The target is an RNA recognition motif (RRM) domain of human probable RNA-binding protein 19.

Target sequence: SRLIVKNLPNGMKEERFRQLFAAFGTLTDCSLKFTKDGKFRKFGFIGFKSEEEAQKAQKHFNKSFIDTSRITVEFCKS

The site spans strands and neighbouring loops. The target's strands present hydrophobic Ile4, Phe43 and Phe45 alongside Lys6, while one loop carries positively charged Lys39, Arg41 and Lys42.

The first running best is a helical, 80-residue minibinder: SPFVEAIVAEAIRIVEENEGEEEEVLRRALEEALADADVEVVEDIMDLYEELGDEGSEIHQMGYNILISIFVRKEEENSN

Here is the predicted structure of the unmutated complex.
Amino acid sequence: SRLIVKNLPNGMKEERFRQLFAAFGTLTDCSLKFTKDGKFRKFGFIGFKSEEEAQKAQKHFNKSFIDTSRITVEFCKS
Amino acid sequence: SPFVEAIVAEAIRIVEENEGEEEEVLRRALEEALADADVEVVEDIMDLYEELGDEGSEIHQMGYNILISIFVRKEEENSN
């Protein structure tokens, strides 16, 4: 039930990232990824408590726009 | 590292020369080249690729997204 979200806009903040996805369920994970120098890698992770919540979020956000960026949302493999 | 630089150069070359090719061709090439690479090596490749590539290019972004997917897979394998 963990999603990877790619192609996030450079100005994305963790709180905004969390709020957008929290609308679809209870989050167990929310993180944005940075290099060791602090540069945003423009992707992050969202974990949901249930697979059903994750599926709804994936269908809603995948290939949708945040600001001027068209993001992709994929399930992490286990 | 010479390996990291070589892989990045090859990825950029494939992206530039295969504009009409499907994402799957690039994905196969990168997965094959990085099959035995440590996750840290993949991170270095991902970061260098993004630094050297054309940020405005859809095809460049496609290559970066493939590298992210490989990185995530390697990370999950290390957790097992």
């Amino acid at each position: 039930s963990r999603l990877i979200v790619k192609n996030l806009p450079n100005g994305m903040k963790e709180e905004r990232f969390r709020q957008l996805f929290a609308a679809f369920g209870t989050l167990t994970d929310c993180s944005l990824k940075f290099t060791k120098d602090g540069k945003f890698r423009k992707f992050g992770f969202i974990g949901f408590k249930s697979e059903e919540e994750a599926q709804k979020a994936q269908k809603h956000f995948n290939k949708s726009f945040i600001d001027t960026s068209r993001i992709t949302v994929e399930f992490c493999k286990s | 590292s010479p390996f990291v630089e070589a892989i990045v150069a090859e990825a950029i070359r494939i992206v530039e020369e295969n504009e009409g090719e499907e994402e799957e061709v690039l994905r196969r090439a990168l997965e094959e080249a990085l099959a035995d690479a440590d996750v840290e090596v993949v991170e270095d490749i991902m970061d260098l690729y993004e630094e050297l590539g054309d940020e405005g290019s859809e095809i460049h972004q496609m290559g970066y997204n493939i590298l992210i997917s490989i990185f995530v897979r390697k990370e999950e394998e290390n957790s097992n």

All structures and binding outcomes here are computed, not measured. Changes always refer to the binder.

## Mutant 1

Is the E43D, E50W, E76T mutant likely to gain or lose affinity?

Result: It is predicted to lose a great deal. Binder Glu43 and Glu50 normally form salt bridges with target Arg41 and Lys42, and binder Glu76 rests against target Lys77. Shortening one acid and removing two plausibly weakens charge pairing. The mutant cannot be placed reliably, so its contacts are unknown.

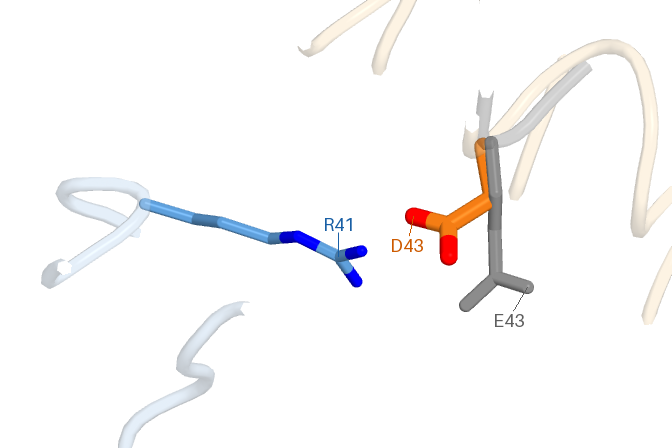
E43D overlaid on the earlier pose near target Arg41, with the old side chain gray, the new orange and target residues blue. Throughout, dashed lines are the polar contacts of just the one model drawn; a bond that most other predictions lack is treated as absent in the text.

## Mutant 2

Should the combination D47R, F71E, E76Q be avoided?

Result: Yes, predicted binding drops sharply, leaving no dependable pose. Binder Asp47 pairs with target Arg41, which an arginine would probably repel. F71E also puts a charge where a ring meets target Phe43.

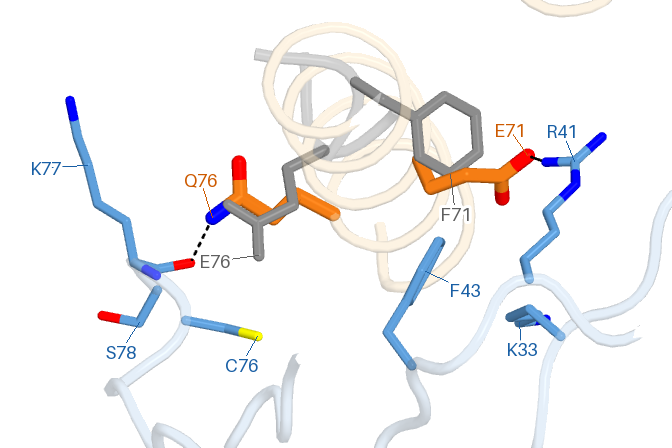
F71E and E76Q near target Arg41, Phe43 and Lys77.

## Mutant 3

How do D47E, N65S and E76S affect recognition of the target?

Result: Modelled recognition suffers badly, and the binder's position is uncertain. D47E keeps its charge but lengthens its reach, while the small serines may lose the contacts with target Lys6 and Lys77.

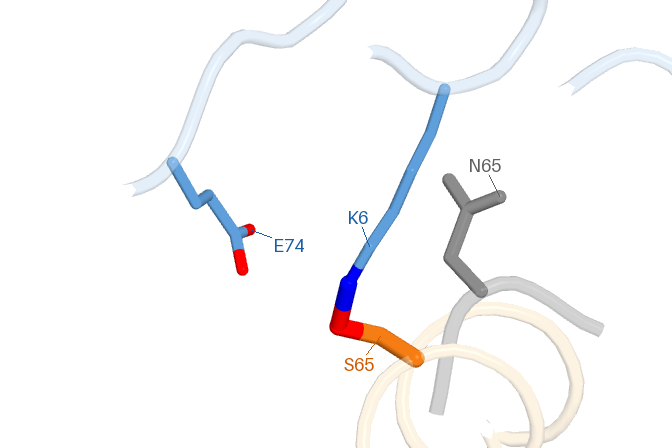
N65S near target Lys6 and Glu74.

## Mutant 4

Do V39E, M46Q and V72A leave binding better or worse?

Result: Far worse, by prediction. Binder Met46 lies against target Arg41 and Phe43, and binder Val72 against target Ile4 and Phe45; binder Val39 has no lasting contact. No trustworthy pose emerges, but more polar or smaller side chains may cover this hydrophobic patch poorly.

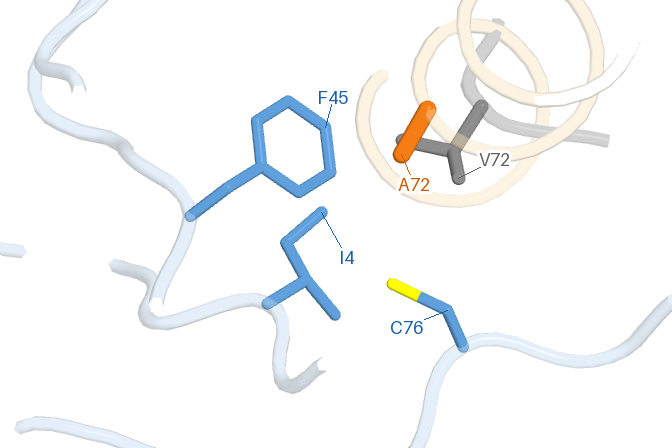
V72A near target Ile4, Phe45 and Cys76.

## Mutant 5

What do Y64R, V72T and E76R mean for target engagement?

Result: Much weaker engagement is expected, with no settled pose. The changes remove the tyrosine that hydrogen-bonds to the backbone of target Arg41, bring a hydroxyl to the hydrophobic patch, and add arginines that this positive surface may repel.

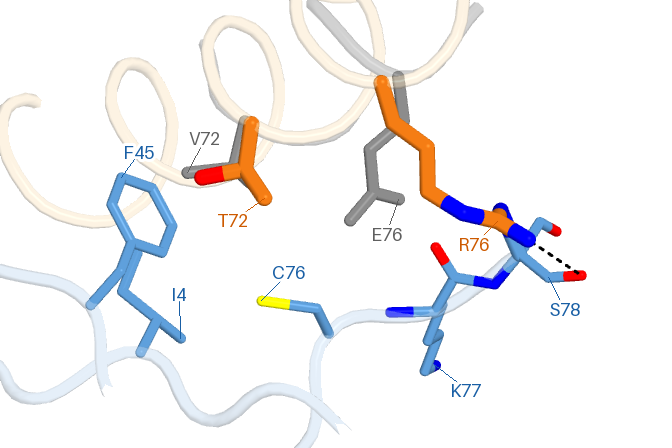
V72T and E76R near target Ile4, Phe45 and Lys77.

## Mutant 6

Following F71Y, R73Y and E76K, how does the binder compare with the running best?

Result: It is predicted to bind far worse. Its contacts are unresolved, but a hydroxyl near target Phe43 or a lysine beside target Lys77 could be unfavorable. Binder Arg73 has no regular target partner to lose.

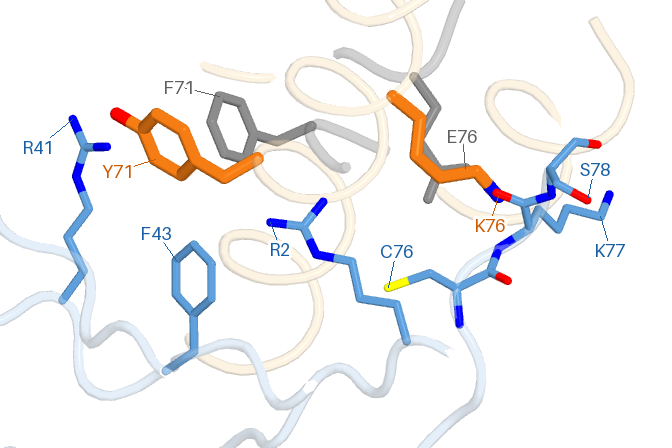
F71Y and E76K overlaid on the earlier pose near target Phe43 and Lys77.

## Mutant 7

Is affinity likely to rise or fall with E43R, D47F and E76K?

Result: Computed affinity falls steeply, and no reliable complex forms. Both acids that pair with target Arg41 disappear, and the added positive charges probably compound the loss.

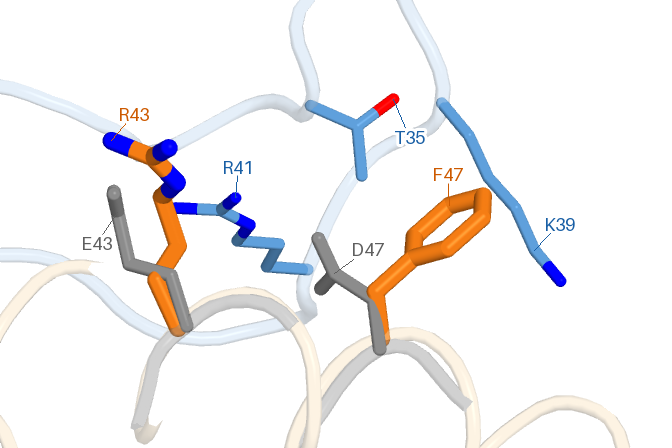
D47F and E43R overlaid on the earlier pose near target Thr35, Lys39 and Arg41.

## Mutant 8

Should the combination E43D, E50Q, S69Q be avoided?

Result: Yes, predicted binding drops heavily. The original residues form salt bridges with target Arg41 and Lys42 and a hydrogen bond with target Lys6. Altered length or charge could disturb any of these, and no clear pose shows which.

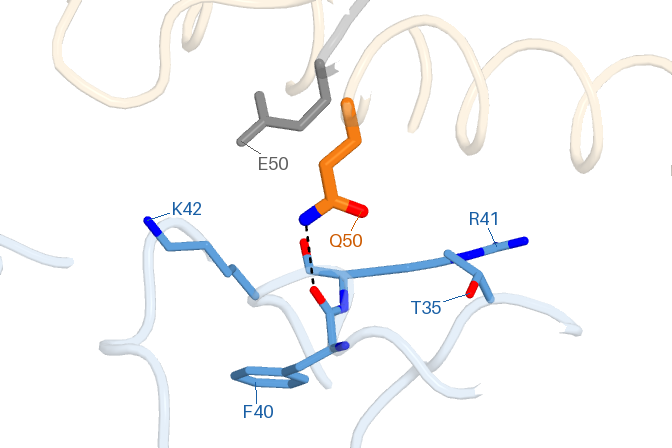
E50Q near target Phe40, Arg41 and Lys42.

## Mutant 9

What happens to recognition with D47Q, E50P and Q61E?

Result: Predicted recognition suffers greatly, and placement is unreliable. The acids facing target Arg41 and Lys42 are gone, and proline may distort binder helix 3. Binder Gln61 originally only grazes target Asn7.

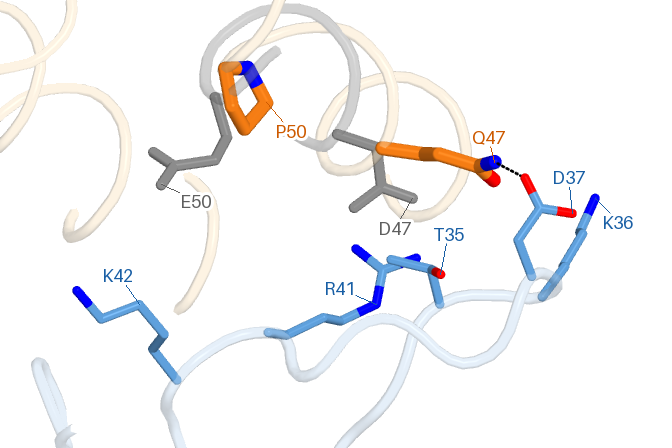
D47Q and E50P near target Thr35, Arg41 and Lys42.

## Mutant 10

Is binding better or worse with Y64L, S69I and E76L?

Result: Much worse in the model, with no convincing pose. Leucine and isoleucine side chains cannot reproduce the hydrogen bonds from binder Tyr64 and Ser69 to target Arg41 and Lys6, which may explain the loss.

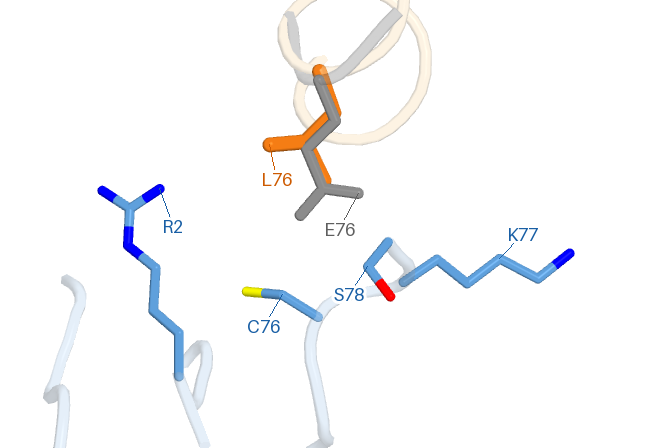
E76L overlaid on the earlier pose near target Cys76, Lys77 and Ser78.

## Mutant 11

What is the consequence of V15A and I68V for engagement?

Result: Far weaker engagement is predicted, and the pose is uncertain. Binder Ile68 sits against target Lys6 and Phe43, so losing one carbon could loosen the fit. Binder Val15, in helix 1, has no stable target contact, though it might support the fold.

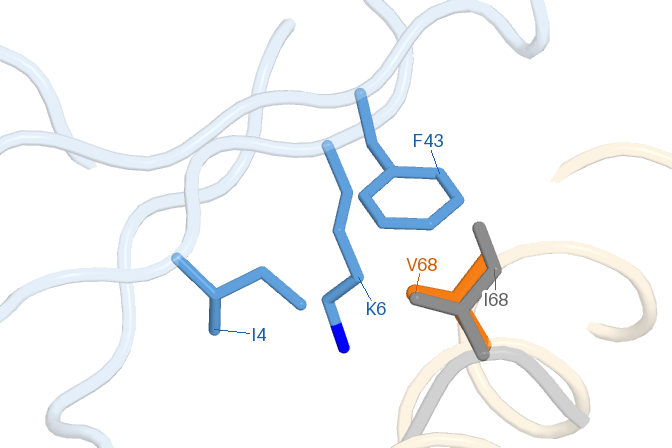
I68V near target Ile4, Lys6 and Phe43.

## Mutant 12

Following D38S and G53A, how does the binder compare with the running best?

Result: It is predicted to bind far better and becomes the running best. Neither loop position holds a target contact before or after. Elsewhere, binder Phe71 leaves target Phe43, and binder Glu23 approaches the like-charged target Glu74. These contacts do not explain the gain; the loops may settle into a more suitable shape.

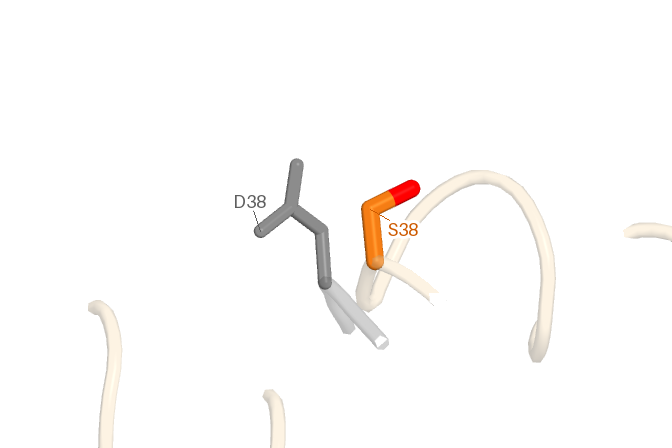
D38S, with no target residue close enough to draw.

## Mutant 13

Is the D47N, E50R, Y64E mutant likely to gain or lose affinity?

Result: A large loss is predicted, without a dependable pose. In the running best, binder Glu50 bridges target Lys39 and Lys42, where arginine would probably be repelled. The other changes remove a salt bridge partner and a hydrogen bond partner of target Arg41.

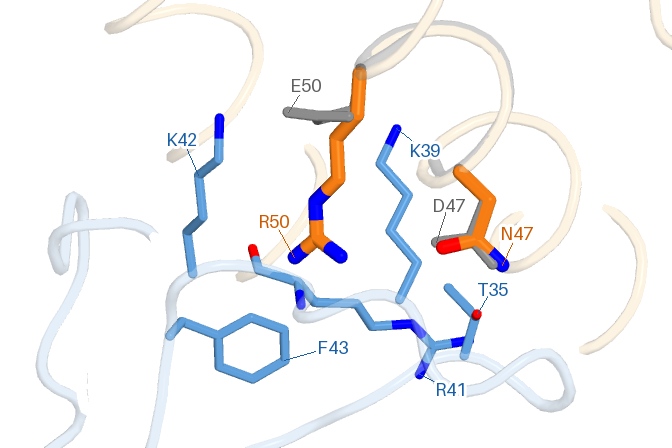
E50R and D47N overlaid on the earlier pose near target Lys39, Arg41 and Lys42.

## Mutant 14

Should the combination E21K, L48R, E50Q be avoided?

Result: No, it boosts predicted binding, and all three changes carry forward. Binder Gln50 trades the salt bridges for packing against target Lys39 and a hydrogen bond to the backbone of target Phe40, a role that suits an amide. Binder positions 21 and 48 still lack consistent target contacts.

Elsewhere, binder Asp47 meets target Thr35, binder Glu23 leaves target Glu74, and binder Asn65 loses a hydrogen bond to target Asn7. No single change can take the credit.

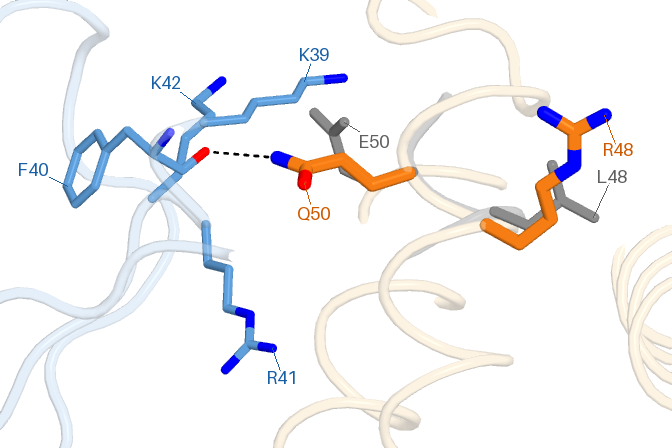
E50Q and L48R with target Lys39, Phe40, Arg41 and Lys42.

## Mutant 15

How do P2M, E40G and Q61I affect recognition?

Result: Modelled recognition improves, making this the running best. Binder Gln61 by now both touches and hydrogen-bonds to target Asn7; isoleucine keeps only the packing, suggesting that bond is dispensable. Binder Glu55 gains a hydrogen bond to target Asn10, and binder Tyr64 now leans on target Arg41. P2M and E40G make no persistent contact but may contribute indirectly.

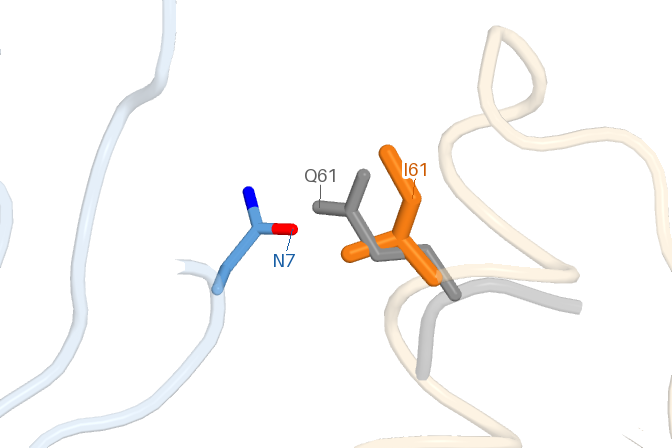
Q61I near target Asn7.

## Mutant 16

Do K21E, A33L and Q50M leave binding better or worse?

Result: Neither; predicted binding looks about equal, and the running best stays. Binder Met50 exchanges the hydrogen bond to target Phe40 for packing against target Lys39 and Arg41, while binder Tyr64 loses its packing on that arginine. These shifts may cancel. Binder positions 21 and 33 have no steady target partners.

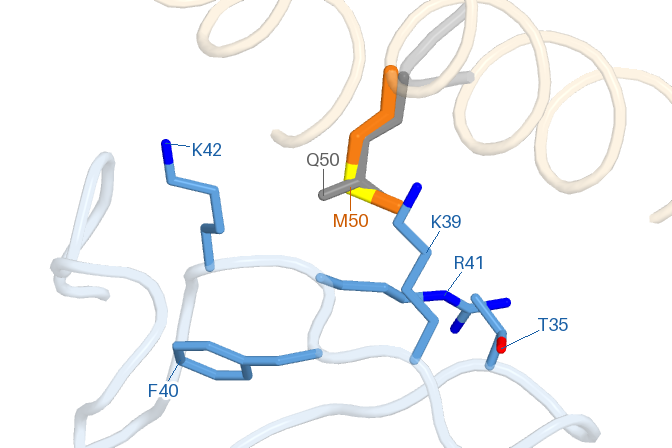
Q50M near target Lys39, Phe40 and Arg41.

## Mutant 17

What do V8A and V15A mean for engagement?

Result: Essentially no difference is predicted, and neither change is kept. Both helix 1 positions lack sustained target contact before and after. Tolerance of V15A here points to I68V as the likelier problem in mutant 11, although the backgrounds differ.

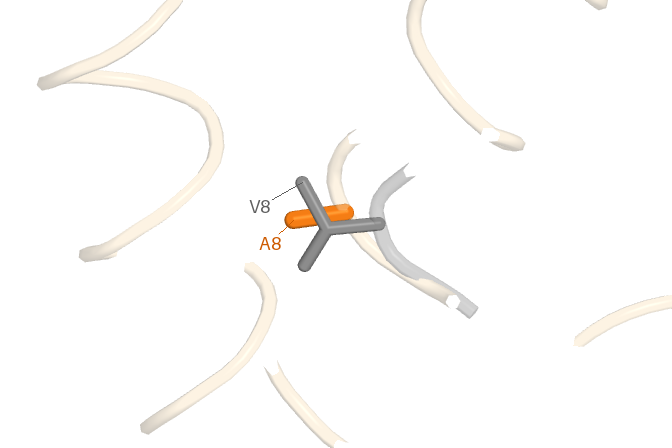
V8A, with no target residue close enough to draw.

## What the target wants

The overall best is mutant 15, predicted to bind far better than the start, with a confidently modelled interface. It carries P2M, E21K, D38S, E40G, L48R, E50Q, G53A and Q61I.

Final sequence: SMFVEAIVAEAIRIVEENEGKEEEVLRRALEEALADASVGVVEDIMDRYQELADEGSEIHIMGYNILISIFVRKEEENSN

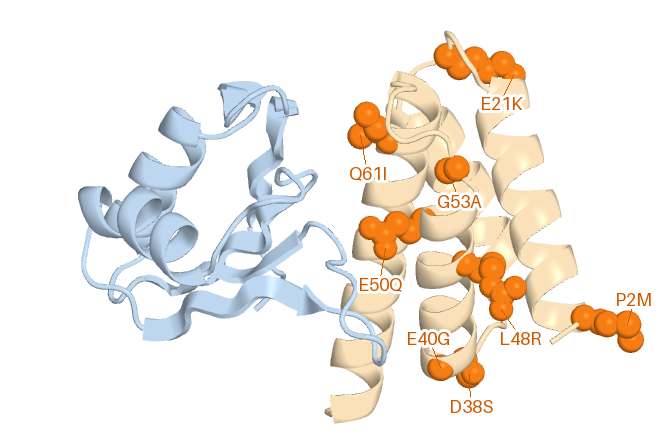
The final complex, with the target pale blue, the binder pale orange and side chains that differ from the start as orange spheres.

On binder helix 3, the predictions favor acidic Glu43 and Asp47 and hydrophobic Met46 around target Arg41. Binder position 50 need not be charged: glutamine and methionine both appear acceptable.

On helix 4, they favor hydrophobic Ile68 and Val72 over target Phe43 and Phe45, with polar binder Asn65 and Ser69 beside target Lys6. Binder Tyr64 supplies a ring and a hydrogen bond for target Arg41, and binder Ile61 fits against target Asn7.

Positions outside the interface matter too, since the largest predicted gain comes from D38S and G53A together. The predictions disfavor combinations that place positive charge opposite the target's basic residues, shrink the hydrophobic contacts or strip target Arg41 of its partners. Because every mutant combines changes, these preferences for individual positions remain inferences.